A phenylalanine, the only aromatic residue of the site, sits on a helix beside a strand of mixed hydrophobic and charged side chains. It belongs to our target, a bacterial antibiotic biosynthesis monooxygenase, which we approach with an 84-residue helical minibinder. All structures and binding effects here are computed rather than measured, and could be mistaken.

The target sequence is: MTEPRLVIWVEFTLQPGTREQFLDSVKRNAASSVQGEPGCRRFDVMVPQDGEDTVNLYEIYDDEAAFQAHLQTPHFAKFKSTVTEMILDQKIARLNVWENV

The starting binder is: SEEEREKISAVSTLRMVIWDLENMLEEVPDERLKRILERVRKAYEKYAGKPYEISPEELEKRRELIREAFKILREVAREAKEAQ

The binder presents its first and third helices. On helix 1, Ser9 and Thr13 hydrogen-bond to the backbone of target Ile92, Met16 and Trp19 share target Leu71, and Trp19 also meets the phenylalanine, Phe76. On helix 3, Phe70 lies along target Ile87 through Gln90, among basic residues that face target Asp89 and Glu85. Each candidate is built from and compared with the parent sequence, meaning the best design so far. Mutations always refer to the binder.

We begin with p.Asp20Ser/p.Leu73Lys on the target: probable severe impairment. Asp20 on helix 1 forms a salt bridge with target Lys80, while Leu73 on helix 3 grazes target Thr84. The candidate has no reliable bound pose. Either the lost charge pair or the new charge at a hydrophobic position could be responsible.

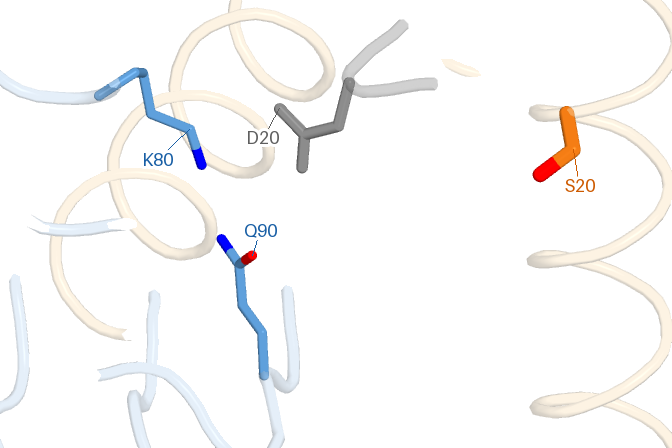
Shown on the parent's pose, p.Asp20Ser lies near target Lys80 and Gln90, with the old side chain gray, the new one orange and target residues blue. Dashes in these pictures mark polar contacts in a single prediction; only those that persist from model to model count as bonds in the text.

In the model, p.Met16Gln renders the binder much less sticky. Methionine rests against target Leu71 and Ile92, whereas glutamine keeps only Ile92, and binder Phe70 also loses target Leu88. A polar amide is probably a poor fit between these hydrocarbon side chains.

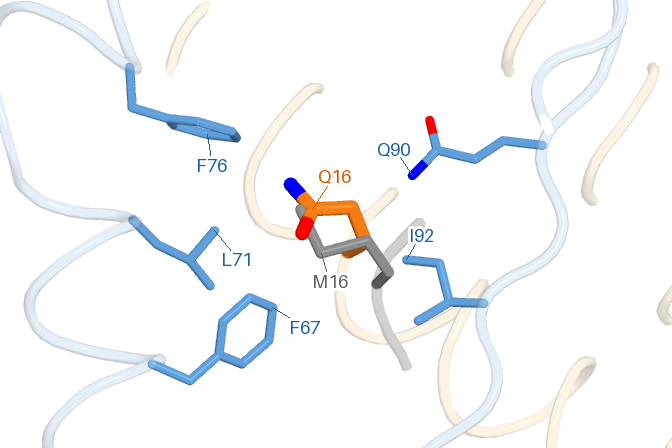
The site of p.Met16Gln is shown with target Phe67, Leu71, Phe76, Gln90 and Ile92.

Prediction places p.Leu73Met above the parent sequence. Both side chains only brush target Thr84, and an unfavorable approach of binder Arg15 to target Arg94 disappears. Flexible methionine may settle more easily here, although the local contacts do not explain the gain. This candidate becomes the parent.

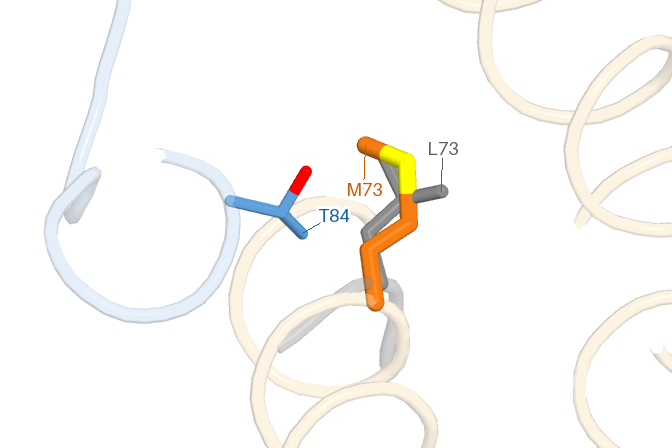
Target Thr84 is drawn beside p.Leu73Met.

Next is p.Arg67Tyr/p.Met73Leu on the target: a probable large setback. Arg67 on helix 3 packs and pairs its charge with target Asp89, while tyrosine merely skims target Leu88. Binder Arg63 loses a hydrogen bond to the target Gln90 backbone, and binder Lys81 stops packing against target Glu85. The missing salt bridge is a plausible cause, but restoring Leu73, still just brushing Thr84, also undoes the previous gain.

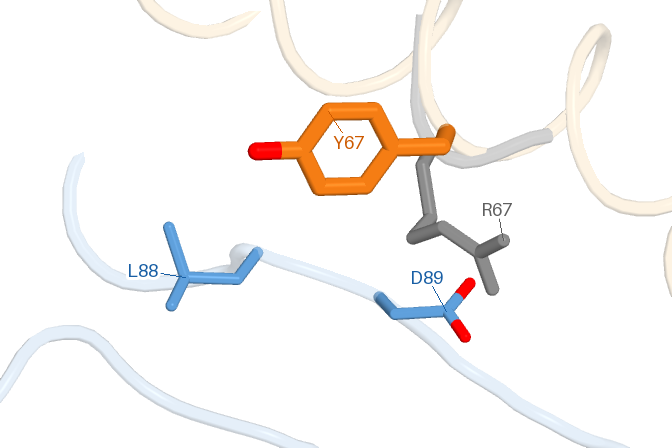
Here p.Arg67Tyr appears with target Leu88 and Asp89.

With p.Ser9Gly/p.Met73Arg, the binder is predicted to be far less sticky, and no dependable pose emerges. Glycine removes the hydroxyl that bonds to the target Ile92 backbone and tends to destabilize helices. Arginine puts a charge beside target Thr84. We cannot separate these effects.

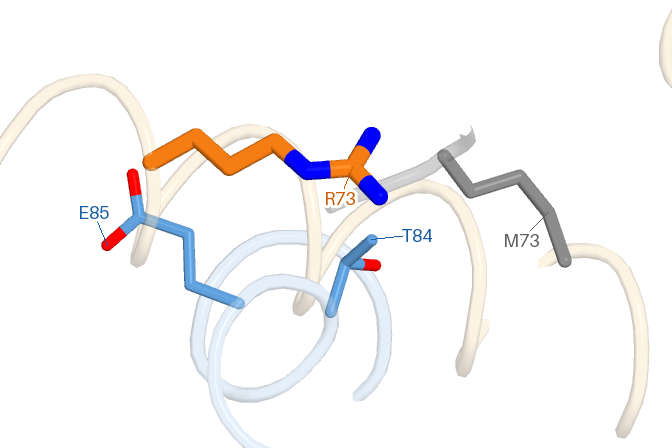
Laid onto the parent's pose, p.Met73Arg is shown with target Thr84 and Glu85.

The computed ranking puts p.Arg63Glu below the parent. On helix 3, Arg63 pairs with target Asp89, bonds to the Gln90 backbone and leans on Lys91 despite their like charges. Glutamate holds no stable contact, and binder Glu6 loses its salt bridge to Lys91. A new bridge from binder Arg15 to target Glu64 does not compensate. Complementing Asp89 apparently matters more than complementing Lys91.

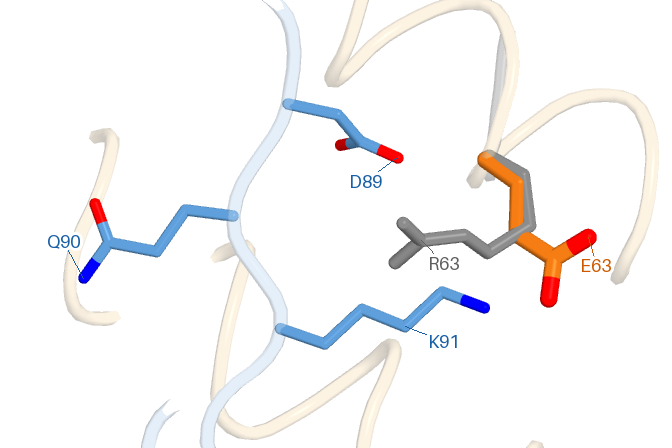
Target Asp89, Gln90 and Lys91 accompany p.Arg63Glu.

Consider p.Trp19Phe/p.Lys81Arg on the target: probable improvement. The smaller ring retains tryptophan's packing against target Leu71 and Phe76. Near the end of helix 3, arginine keeps lysine's salt bridge to target Glu85, though not its packing. Binder Arg15 gains a bridge to target Glu64 while again nearing Arg94. Neither mutation can be credited alone, and both join Met73 in the new parent.

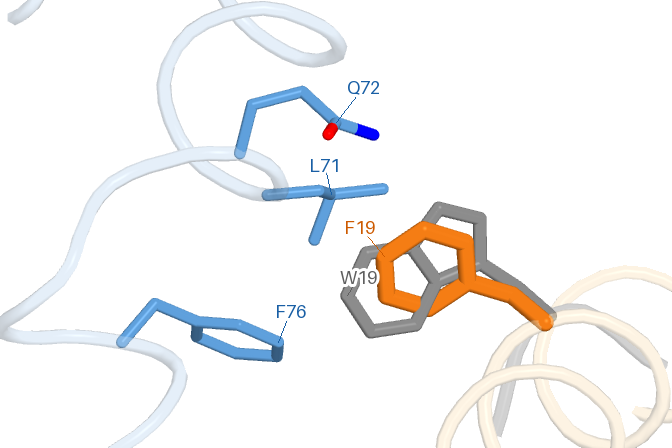
The view of p.Trp19Phe includes target Leu71, Gln72 and Phe76.

Modelling suggests that p.Glu2Arg/p.Met24Gln makes the binder less sticky. Position 2, at the start of helix 1, has no lasting target contact with either side chain, and position 24 only grazes target Thr84 before and after. The contacts leave the decline unexplained, though the binder's own stability might suffer. The parent stays.

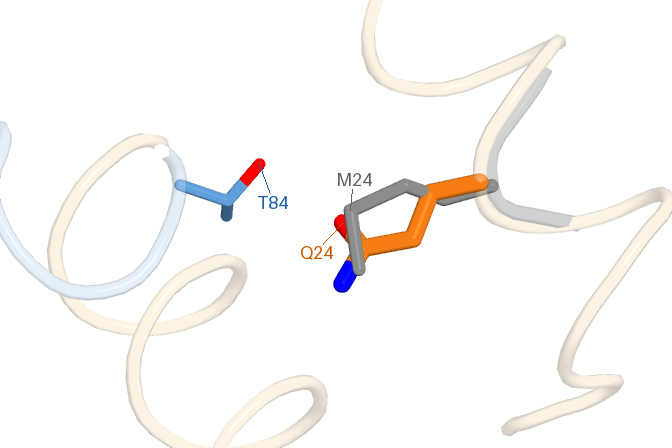
Target Thr84 is shown next to p.Met24Gln.

The prediction for p.Ser12Asn is about level with the parent. Serine on helix 1 lightly touches target Ile92 and Arg94, and the larger asparagine packs against both. Closer contact need not bring an advantage, and Ser12 is retained.

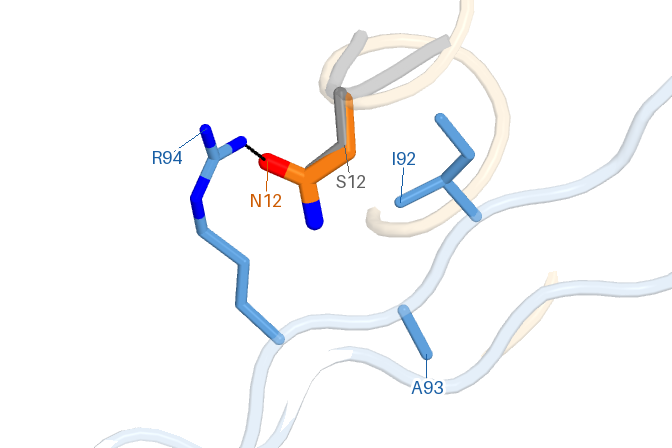
Here p.Ser12Asn is drawn with target Ile92, Ala93 and Arg94.

Now take p.Phe19Leu/p.Arg81Leu on the target: probable heavy impairment. Leu19 loses target Phe76 and scarcely reaches Leu71, while Leu81 cannot form the salt bridge to target Glu85. Binder Arg63, Ala77 and Arg78 also lose their respective contacts with target Asp89, Thr84 and Glu85. The ring and the charge may both matter, but they are removed together.

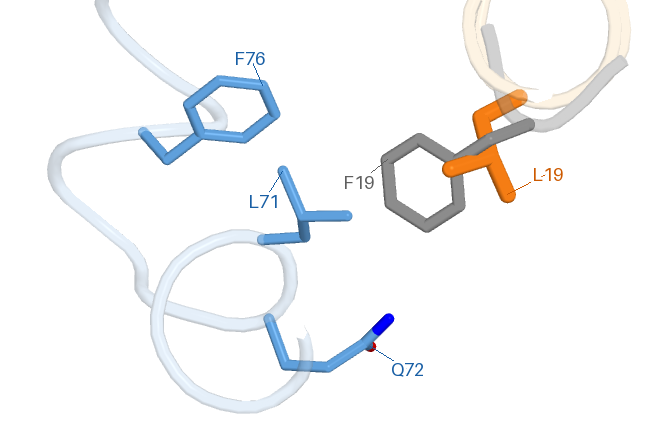
Target Leu71, Gln72 and Phe76 frame p.Phe19Leu.

On its own, p.Ser9Arg is expected to leave the binder much less sticky. The serine's hydrogen bond to the target Ile92 backbone gives way to a model with no trustworthy pose. Arginine may be too bulky here, and it brings positive charge near target Lys91. Loss of the hydroxyl is the feature it shares with the earlier glycine.

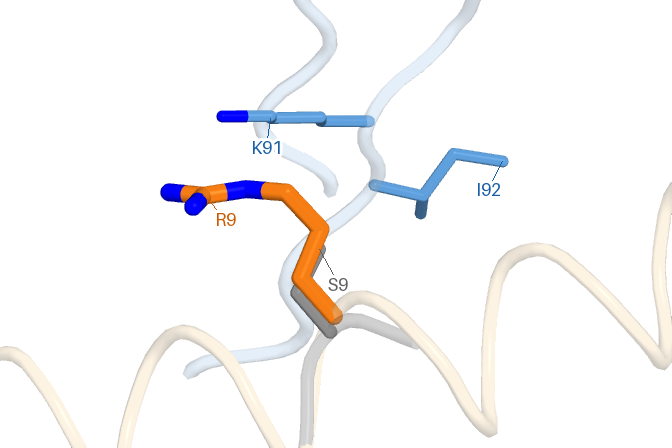
Superimposed on the parent's pose, p.Ser9Arg appears with target Lys91 and Ile92.

Computation places p.Ser12Asn/p.Ile66Val below the parent. Asn12 now packs only against target Arg94, and position 66 on helix 3 stays in glancing contact with target Asp89 and Gln90. Because Asn12 alone is about neutral, suspicion falls on the shorter valine or on the combination.

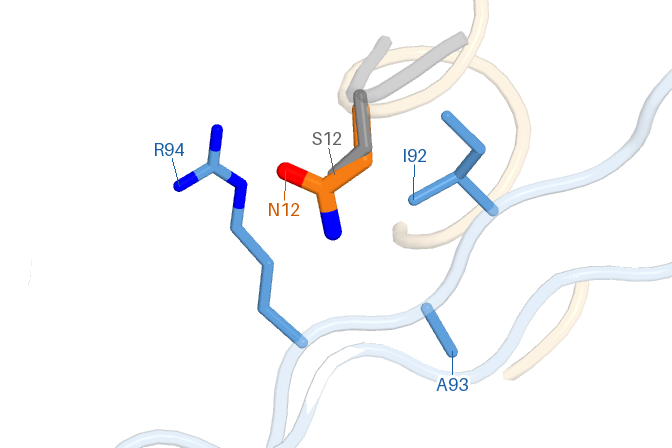
This candidate's p.Ser12Asn is shown alongside target Ile92, Ala93 and Arg94.

For p.Met73Tyr on the target, the forecast is severe impairment. Where methionine brushes target Thr84, tyrosine presses against Thr84 and Glu85. Binder Ser12 and Thr13 gain hydrogen bonds, but Phe19 loses target Leu71, Arg74 loses target Leu88, and Arg15 loses its bridge to target Glu64. The ring seems to shift the whole binder, buying local contact at the expense of packing elsewhere.

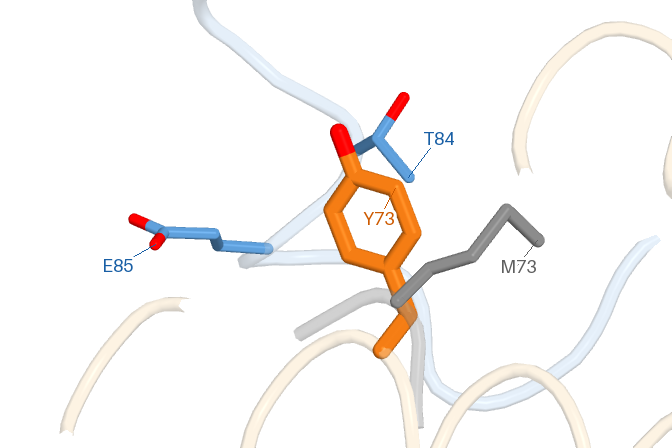
Target Thr84 and Glu85 are drawn around p.Met73Tyr.

In the current parent, p.Met16Gln gives a binder predicted to be less sticky. Met16 here reaches target Leu71, Phe76 and Ile92. Glutamine misses Phe76, and binder Phe70 again loses target Leu88. The penalty is milder than before, but both backgrounds point to a hydrophobic preference.

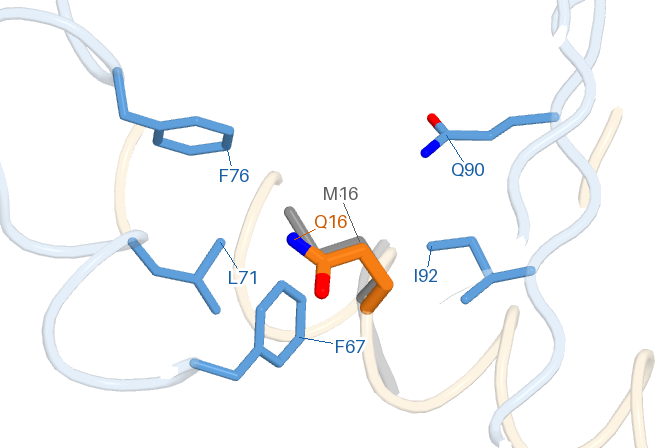
In this background, p.Met16Gln is shown with target Phe67, Leu71, Phe76, Gln90 and Ile92.

The modelled standing of p.Arg67Asn is below the parent. Short, neutral asparagine gives up the packing and salt bridge with target Asp89, and only skims that residue and Leu88. With just one mutation involved, this is cleaner evidence than the tyrosine candidate that a long, basic side chain suits the position.

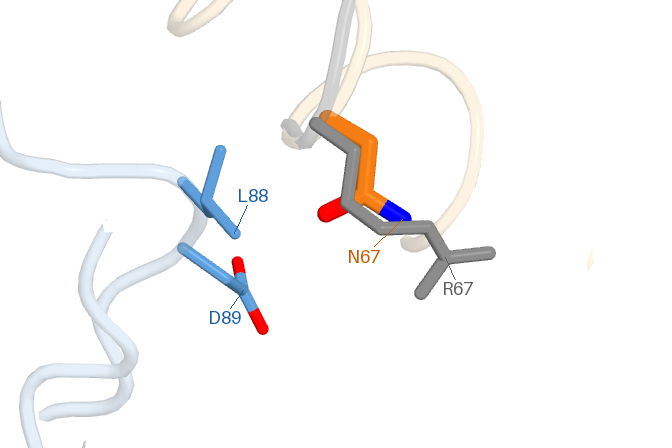
Target Leu88 and Asp89 appear beside p.Arg67Asn.

Then comes p.Arg81Pro on the target: probable impairment. The salt bridge to target Glu85 disappears, and proline makes no persistent contact, although binder Arg78 gains a backbone hydrogen bond to Glu85. As with leucine here, the lost charge is a likely cost, and proline may also disturb the end of the helix.

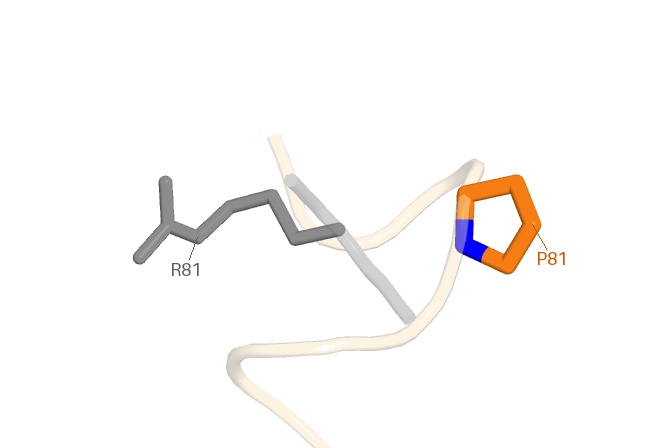
With the parent laid onto the new pose, p.Arg81Pro has no target residue close enough to draw.

In combination, p.Ser12Asn/p.Met16Gln renders the binder far less sticky in the model. Position 12 loses its light touch on target Ile92 and Arg94, position 16 loses Leu71, Phe76 and Ile92, and neither finds a stable alternative. The drop exceeds what either mutation produces singly in this parent, suggesting that amides one helical turn apart unseat this face.

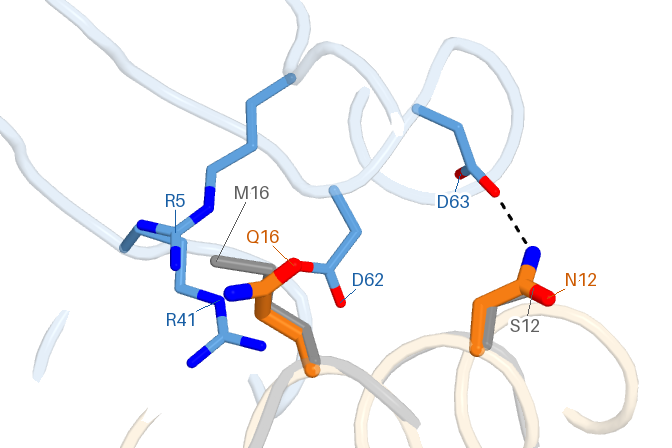
With the parent laid onto the new pose, p.Ser12Asn/p.Met16Gln is shown with target Arg5, Arg41, Asp62 and Asp63.

The best design overall carries p.Trp19Phe/p.Leu73Met/p.Lys81Arg. It is predicted to bind better than the start, and its interface is modelled with confidence.

Its sequence is: SEEEREKISAVSTLRMVIFDLENMLEEVPDERLKRILERVRKAYEKYAGKPYEISPEELEKRRELIREAFKIMREVAREAREAQ

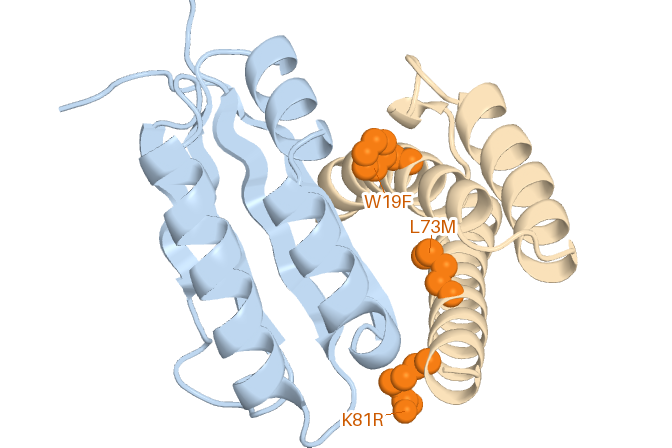
The final complex shows the target in pale blue and the binder in pale orange, with side chains that differ from the start as orange spheres.

For this target, the predictions favor a binder that covers Leu71, Phe76 and Ile92 with methionine at position 16 and an aromatic ring at 19, and keeps a small hydroxyl at 9 for the Ile92 backbone. They favor arginines at 63 and 67 facing target Asp89, a basic residue at 81 facing target Glu85, and flexible methionine at 73 beside target Thr84. Binder Thr13, Phe70 and Arg74 also support the modelled interface but are never varied, and the pairing of binder Asp20 with target Lys80 is never tested alone. The predictions argue against a polar amide at 16, especially with another at 12, against arginine at 9 or a bulky ring at 73, and against removing the positive charges that meet the target's acidic residues.